Researcher: How does an antibody grip a surface that is both charged and greasy? This site, on a probable RNA 2-phosphotransferase from Pirellulaceae, mixes lysines and arginines with aromatic rings, across a helical face and a proline-rich loop.

The target is: MIPLTNHPATEKPPVFRLGGMNKRLTRISKYLTFILRHAPQSIGLNLDADGFASVDELVSNANASGKSITVEQVHQVVAGHETPMFALSDDGQRIQAL

The starting Fv is: VH: EVQLVESGGGLVKPGGSLKLSCTASGFTFSKDDMSWVRQTPEKRLEWVAFISKDGSKKYYPDTVKGRFTISRDNAENTLYLQMSSLKSEDTAIYYCARGLYNLFDYWGLGTTLTVSS VL: DIQMTQSPSSLSASLGGRVTITCKASQDIDDNLAWYQHKPGKGPRLLIHYTDLLDPGIPSRFSGSGSGRDYSFSISNLEPEDVATYYCLQTNDGYSFGAGTKLELK

Here is the predicted structure of the unmutated complex.
């Protein structure tokens, strides 16, 4: 049996970090990740072939399902991650989860 | 419908080896991180291995590091767990689980490994 | 490592009733807390993530709350299909499951 060295820097999966975001934006970020990656159809959202959805449709459908989010908050979430978790289209009108 | 089906469990003597498989369907396997999680006879759940969507990053708890190897074949939609130097405390039901960033959002039915003299 | 202390280990309640299960973390986990339902012969099922966000298809009679180190999970209007073992999971630093709570009906 060959002893293996311990590698402490790689013992655990990475944790998502939301640098500079308050609790409200953090909750919105977790919700958006869930919708865009796991269950867009749970709010009737359709993604295109590249995984983008309309920001306006996302906000409208989420709020129809009982959320209270704004387009501005979505943009704040996208800009607020230290490690990018979302991308906006060039015109800022569509969003995808990375 | 997301489905994860584990296979390859069985009875093994201490010091032995066994390879588990998990076949995935109903989603794009290559876009999701995957893990193995086990349930001990005491009904405790314990994470045992993680692999990133492209297979480039792998993580293990100290209890299995050096003995277990996770791998994936994205062309065959299959996740693997190669186990060696098995101990009685490795006896468990082993679940294949799909990652949702840090969570396990879908799990298989499990396959049972028994390590006994 | 983060230790999760889940209470109670078992409980028994009546149909239509309400139960509450708690998990206490050994350190602040910044709301990174999920709840799972597990029935024999099946894989665990995600119910709630990030303290209080319900997975699709989970009835609203399931709820979660908490912050810091202290988290709670409740089921109201208990139904026969709620008989299961429930686990919390912290994901703030690695993965740590609570020991589980076995729910039975009277």
């Amino acid at each position: 049996m060959i002893p293996l060295t311990n590698h402490p820097a790689t013992e655990k999966p990475p944790v998502f970090r939301l640098g500079g975001m308050n609790k409200r934006l953090t909750r919105i970020s977790k919700y958006l990740t869930f919708i865009l990656r796991h269950a867009p159809q749970s709010i009737g959202l359709n993604l295109d072939a590249d995984g983008f959805a309309s920001v306006d449709e996302l906000v409208s459908n989420a709020n129809a399902s009982g959320k209270s989010i704004t387009v501005e908050q979505v943009h704040q979430v996208v800009a607020g991650h230290e490690t990018p978790m979302f991308a906006l289209s060039d015109d800022g009108q569509r969003i995808q989860a990375l | 419908e997301v489905q994860l089906v584990e296979s390859g469990g069985g009875l093994v003597k201490p010091g032995g080896s066994l390879k588990l498989s998990c076949t995935a369907s109903g989603f794009t396997f290559s876009k999701d991180d995957m893990s193995w999680v086990r349930q001990t006879p005491e009904k405790r759940l314990e994470w045992v291995a993680f692999i990133s969507k492209d297979g480039s990053k792998k993580y293990y708890p100290d209890t299995v590091k050096g003995r277990f190897t996770i791998s994936r074949d994205n062309a065959e939609n299959t996740l693997y767990l190669q186990m060696s130097s098995l101990k009685s405390e490795d006896t468990a039901i082993y679940y294949c689980a799909r990652g949702l960033y840090n969570l396990f959002d879908y799990w298989g039915l499990g396959t049972t490994l028994t390590v006994s003299s | 490592d983060i230790q999760m202390t889940q209470s109670p280990s078992s409980l028994s309640a009546s149909l239509g009733g309400r139960v509450t299960i708690t998990c206490k973390a050994s350190q602040d986990i910044d709301d990174n807390l999920a709840w799972y339902q597990h029935k024999p012969g099946k894989g665990p099922r995600l119910l709630i993530h990030y303290t209080d966000l319900l997975d699709p298809g989970i009835p609203s009679r399931f709820s979660g709350s908490g912050s810091g180190r202290d988290y709670s999970f409740s089921i109201s209007n208990l139904e026969p299909e709620d008989v299961a073992t429930y686990y919390c999971l912290q994901t703030n630093d690695g993965y740590s499951f609570g020991a589980g709570t076995k729910l039975e009906l009277k």

Modeller: Every structure and outcome here is a computer prediction, not a measurement. H: and L: mark the antibody's heavy and light chains, each numbered sequentially, and target residues have no prefix.

Researcher: H:Asn102, in CDR-H3, rests against Phe16. What happens to binding in the H:Asn102Gln mutant?

Modeller: It likely stays put, so the starting design remains the current lead. The longer amide hydrogen-bonds to the backbone of Pro14 instead, apparently an even trade.

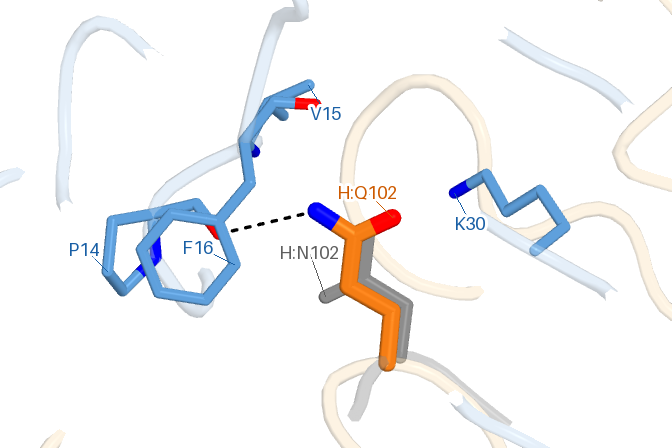
H:Asn102Gln near Pro14 and Phe16, with the old side chain gray, the new one orange and target residues blue. Dashes in these pictures mark polar contacts in a single prediction; the discussion ignores those that don't recur across predictions.

Researcher: L:Asp93, in CDR-L3, forms a salt bridge with Lys12. Does L:Asp93Tyr impair binding?

Modeller: Yes, predicted binding is impaired. The mutant cannot be placed reliably, so its contacts are unknown, but a neutral ring presumably cannot replace the charge pairing.

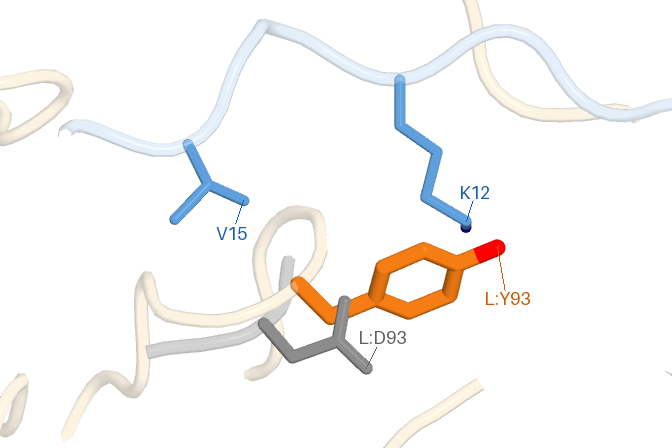
L:Asp93Tyr with Lys12 and Val15.

Researcher: Its neighbour L:Gly94 only grazes Lys12. Would you expect L:Gly94Arg to destabilise the complex?

Modeller: Yes, likely by a large margin, and no dependable binding mode emerges. A bulky cation may crowd the loop and repel Lys12, or the loop may need glycine's flexibility.

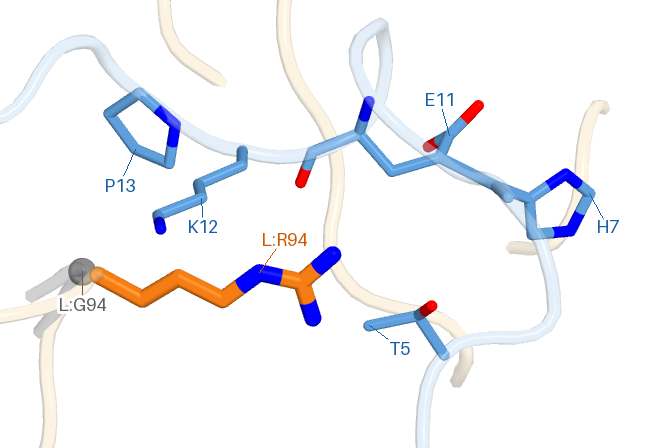
L:Gly94Arg with Glu11, Lys12 and Pro13.

Researcher: Back at H:Asn102, against Phe16, what happens with H:Asn102Gly?

Modeller: Binding likely goes down, and the arrangement becomes uncertain. Since glutamine is tolerated, the position seems to need a side chain, either to touch the target or to steady CDR-H3.

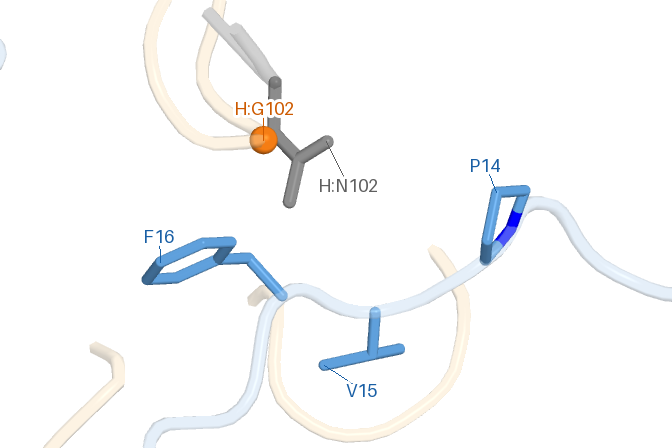
H:Asn102Gly with Pro14, Val15 and Phe16.

Researcher: H:Leu100, also in CDR-H3, nestles against Phe34, Arg37 and His38. Does H:Leu100Tyr impair binding?

Modeller: Yes, it is predicted to. There is no trustworthy structure to inspect, but a long, flat ring may fit poorly where the branched leucine sits.

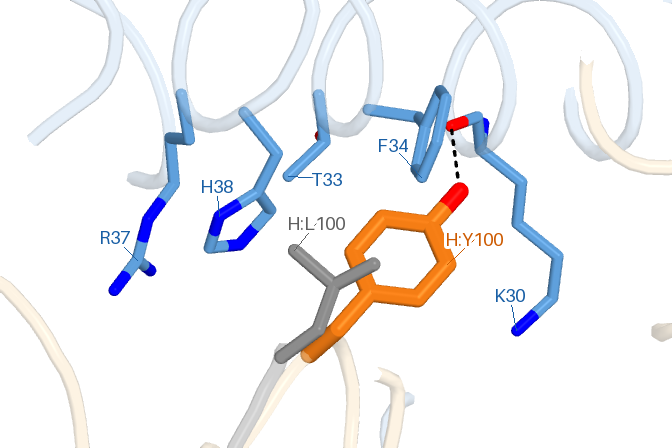
H:Leu100Tyr with Phe34, Arg37 and His38.

Researcher: H:Tyr101 lies against Phe16 and Thr33. Would you expect H:Tyr101Ser to destabilise the complex?

Modeller: No, stability likely stays about the same, and the lead is unchanged. Serine merely brushes Lys30, Thr33 and Met85, so the ring seems to contribute less than its contacts suggest.

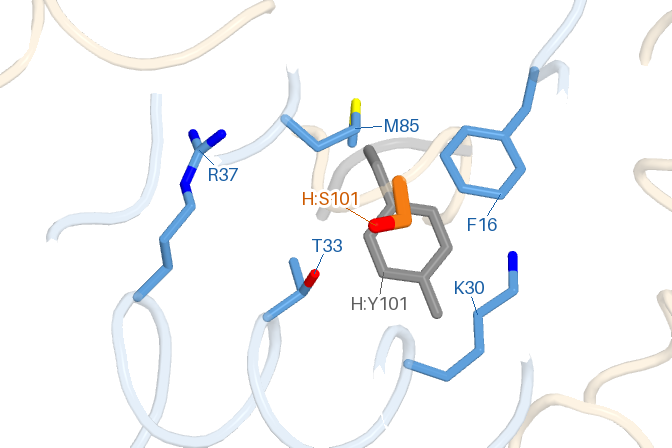
H:Tyr101Ser with Phe16, Lys30, Thr33 and Met85.

Researcher: H:Phe50 in CDR-H2 and L:Tyr95 in CDR-L3 both touch Pro13. L:Asp55, in CDR-L2, lies against Phe34 and hydrogen-bonds to His38. What happens with H:Phe50Tyr/L:Asp55Val/L:Tyr95Val?

Modeller: Binding likely goes up, and this mutant becomes the current lead. H:Tyr50 meets Pro14, L:Val95 stays on Pro13, and L:Val55 keeps Phe34 without the hydrogen bond. Nearby, H:Trp47 gains Lys12, and H:Lys65 and the H:Tyr60 backbone engage Glu11, while H:Tyr59 loses Thr10 and Pro13. Valine plausibly suits a phenyl ring better than a carboxylate does, but this mutant alone cannot apportion credit.

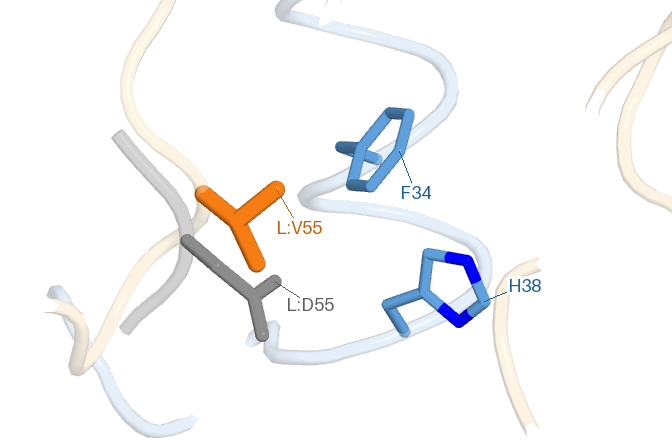
L:Asp55Val with Phe34 and His38.

Researcher: In this lead, H:Asp105 of CDR-H3 hydrogen-bonds to His38, L:Asn92 of CDR-L3 has a backbone hydrogen bond with Arg17, and L:Asp93 pairs with Lys12. Does H:Asp105Leu/L:Asn92Ser/L:Asp93Trp impair binding?

Modeller: Yes, the predicted loss is large. H:Leu105 touches Phe34 and His38, but L:Ser92 finds no lasting partner and L:Trp93 only skims Leu4. The antibody shifts, losing the new contacts with Glu11 and Lys12. Trading polar pairings for bulk is the probable cost, though no single change can be blamed.

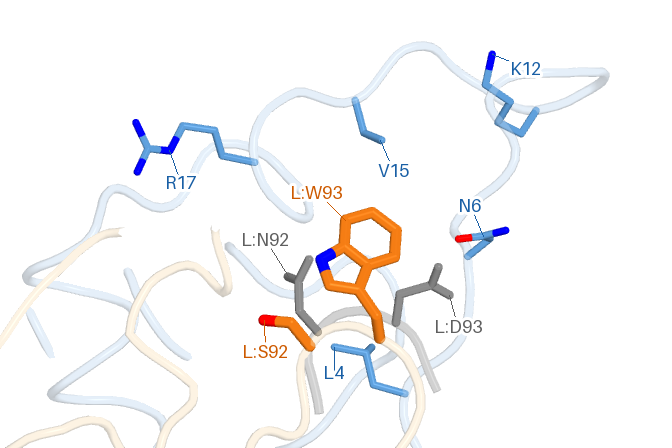
L:Asn92Ser/L:Asp93Trp with Leu4, Lys12 and Arg17.

Researcher: H:Tyr50 sits against Pro14. Would you expect the reversion H:Tyr50Phe to destabilise the complex?

Modeller: No, stability is likely much the same, and the lead keeps tyrosine. Phenylalanine meets Pro14 too, so the hydroxyl appears to add little.

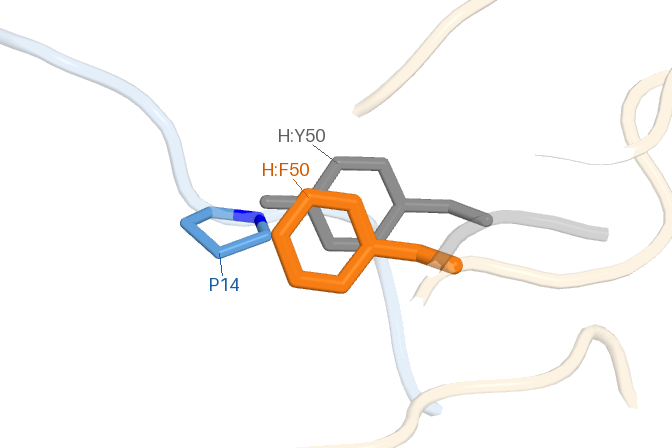
H:Tyr50Phe with Pro14.

Researcher: H:Arg98, at the base of CDR-H3, is only just in reach of Arg37 and His38. What happens with H:Arg98Leu?

Modeller: Binding likely goes down. Leucine makes no persistent target contact, and H:Leu100 loses Phe34. The arginine may matter indirectly, by supporting the loop's shape.

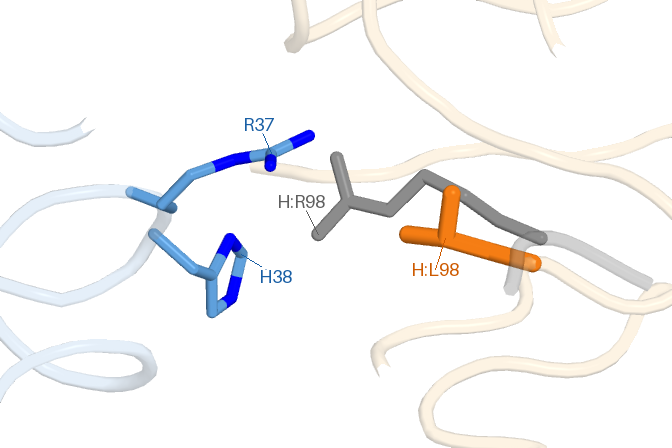
H:Arg98Leu with Arg37 and His38.

Researcher: L:Val55 rests on Phe34. Does the reversion L:Val55Asp impair binding?

Modeller: Yes, severely in the prediction, and the complex has no well-defined arrangement. This isolates position 55 and suggests that removing its aspartate drove the earlier gain. Shielding a carboxylate from water beside Phe34 is probably costly.

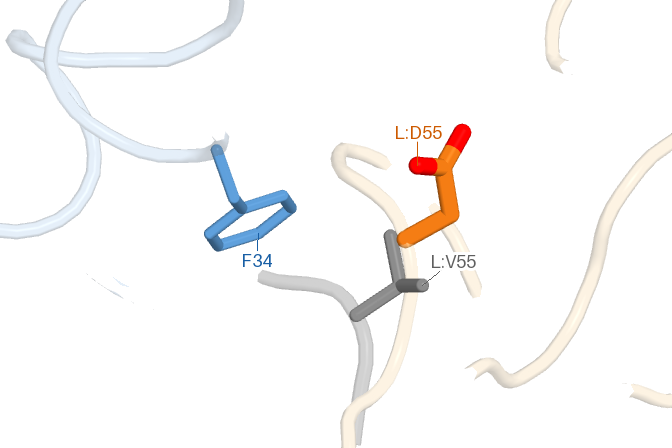
L:Val55Asp with Phe34.

Researcher: In the current lead, H:Leu100 contacts Thr33, Phe34 and Arg37. Would you expect H:Leu100Tyr to destabilise this complex?

Modeller: Yes, it is likely destabilised here too. Tyrosine touches Thr33, Arg37 and His38 but misses Phe34. Elsewhere the contacts shuffle: H:Tyr59 regains Thr10 and Pro13, while H:Tyr106 loses His38. Leucine seems the better shape for reaching Phe34.

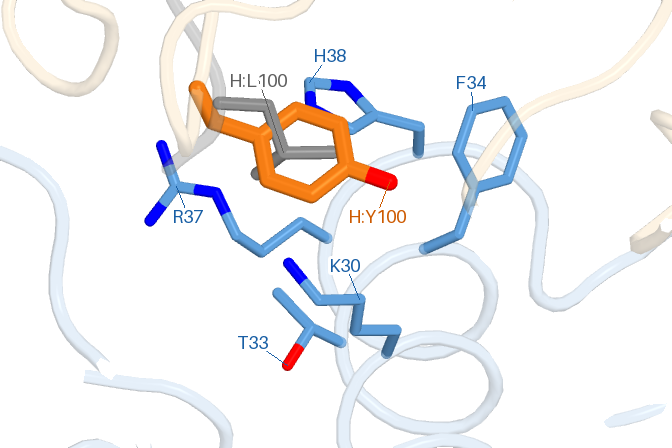
H:Leu100Tyr with Thr33, Phe34, Arg37 and His38.

Researcher: L:Tyr50, in CDR-L2, lies along Thr26, Arg27 and Lys30. What happens with L:Tyr50Lys?

Modeller: Binding likely drops steeply, with no credible placement of the antibody. A ring can lie against the hydrocarbon stems of Arg27 and Lys30, whereas lysine probably gives up that surface and adds repulsion.

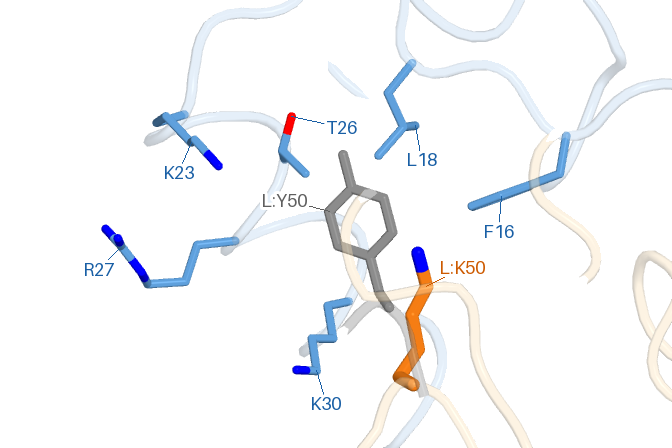
L:Tyr50Lys with Thr26, Arg27 and Lys30.

Researcher: L:Val95 touches Pro13. Does the reversion L:Val95Tyr impair binding?

Modeller: No, it improves predicted binding and becomes the current lead. Tyrosine also contacts Pro13, and aromatic rings generally stack well on proline. H:Asp32 and H:Arg98 gain His38, while the H:Trp47 contact with Lys12 and those of H:Tyr60 and H:Lys65 with Glu11 fall away. The earlier triple mutant apparently gained despite this valine.

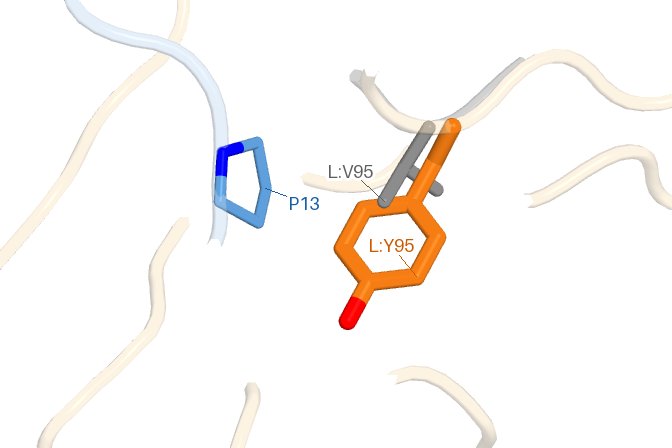
L:Val95Tyr with Pro13.

Researcher: L:Val55 still rests on Phe34. Would you expect L:Val55Ser to destabilise the complex?

Modeller: No, the complex is likely stabilised, and this is now the current lead. Serine keeps the contact, H:Asp105 and L:Leu46 also reach Phe34, and L:Pro56 trades Ser42 for Ala39. So the position need not be hydrophobic. A small, uncharged residue may let its neighbours close around the ring.

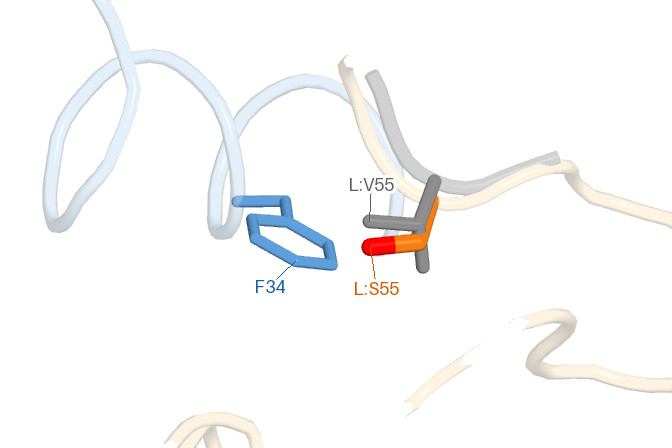
L:Val55Ser with Phe34.

Researcher: The restored L:Tyr95 lies against Pro13. What happens with L:Tyr95Pro?

Modeller: Binding likely falls sharply. Proline still touches Pro13, and contacts even appear elsewhere, with Lys30, Arg37 and Ser42, so the contacts do not explain the loss. Proline may strain CDR-L3 as well as removing the aromatic face.

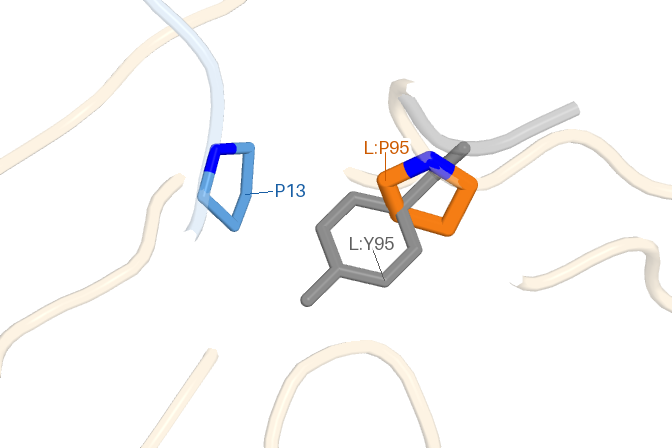
L:Tyr95Pro with Pro13.

Researcher: H:Tyr59, in CDR-H2, spans Glu11, Lys12, Pro13 and Pro14. Does H:Tyr59Glu impair binding?

Modeller: Yes, binding is predicted to weaken. Glutamate touches Glu11 and Lys12 but neither proline, and H:Asn102 loses a hydrogen bond to the Pro14 backbone. Lost ring packing and the like charge of Glu11 probably both contribute.

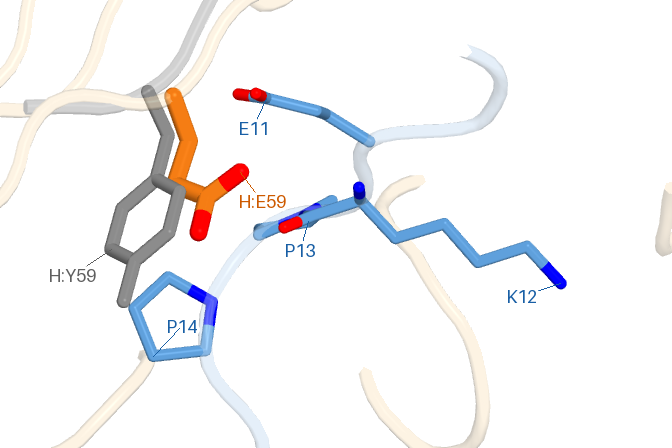
H:Tyr59Glu with Glu11, Lys12, Pro13 and Pro14.

Researcher: Which design comes out best overall?

Modeller: The one carrying H:Phe50Tyr/L:Asp55Ser, with L:Tyr95 back as it began. Its predicted binding is far better than the start's, and its interface is modelled with confidence.

Its sequence is: VH: EVQLVESGGGLVKPGGSLKLSCTASGFTFSKDDMSWVRQTPEKRLEWVAYISKDGSKKYYPDTVKGRFTISRDNAENTLYLQMSSLKSEDTAIYYCARGLYNLFDYWGLGTTLTVSS VL: DIQMTQSPSSLSASLGGRVTITCKASQDIDDNLAWYQHKPGKGPRLLIHYTDLLSPGIPSRFSGSGSGRDYSFSISNLEPEDVATYYCLQTNDGYSFGAGTKLELK

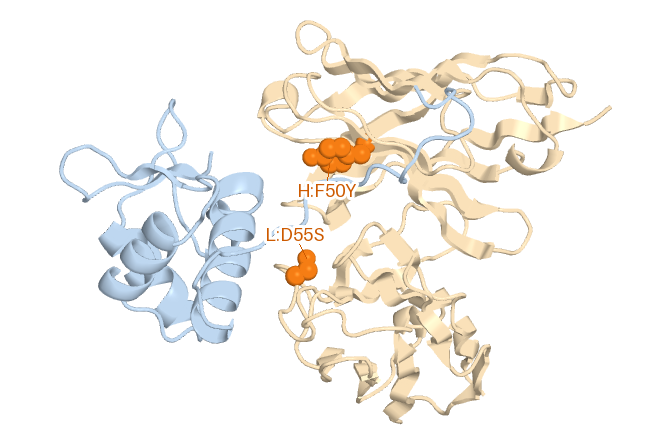
The whole final complex, with the target pale blue, the binder pale orange and side chains that differ from the start as orange spheres.

Researcher: What does this target want from a binder?

Modeller: Around Phe34, the predictions favor a snug, uncharged fit: serine over valine over aspartate at L:55, and leucine over tyrosine at H:100. They favor tyrosine at H:59 and L:95 against the loop prolines, and at L:50 along Arg27 and Lys30. Either aromatic serves at H:50, either amide at H:102, and H:101 tolerates serine.

They also favor keeping L:Asp93 opposite Lys12, along with H:Arg98 and L:Gly94, which may support their loops. In the final model, L:Asp30, L:Asp31, L:Asp52 and H:Asp32 pair with the target's basic residues, and H:Asp105 hydrogen-bonds to His38, though none is changed on its own.

The predictions argue against a carboxylate at L:55 or H:59, a positive charge at L:50 or L:94, glycine at H:102 and proline at L:95. Even on this basic surface, acids seem best placed where they meet a lysine, arginine or histidine without sacrificing ring packing.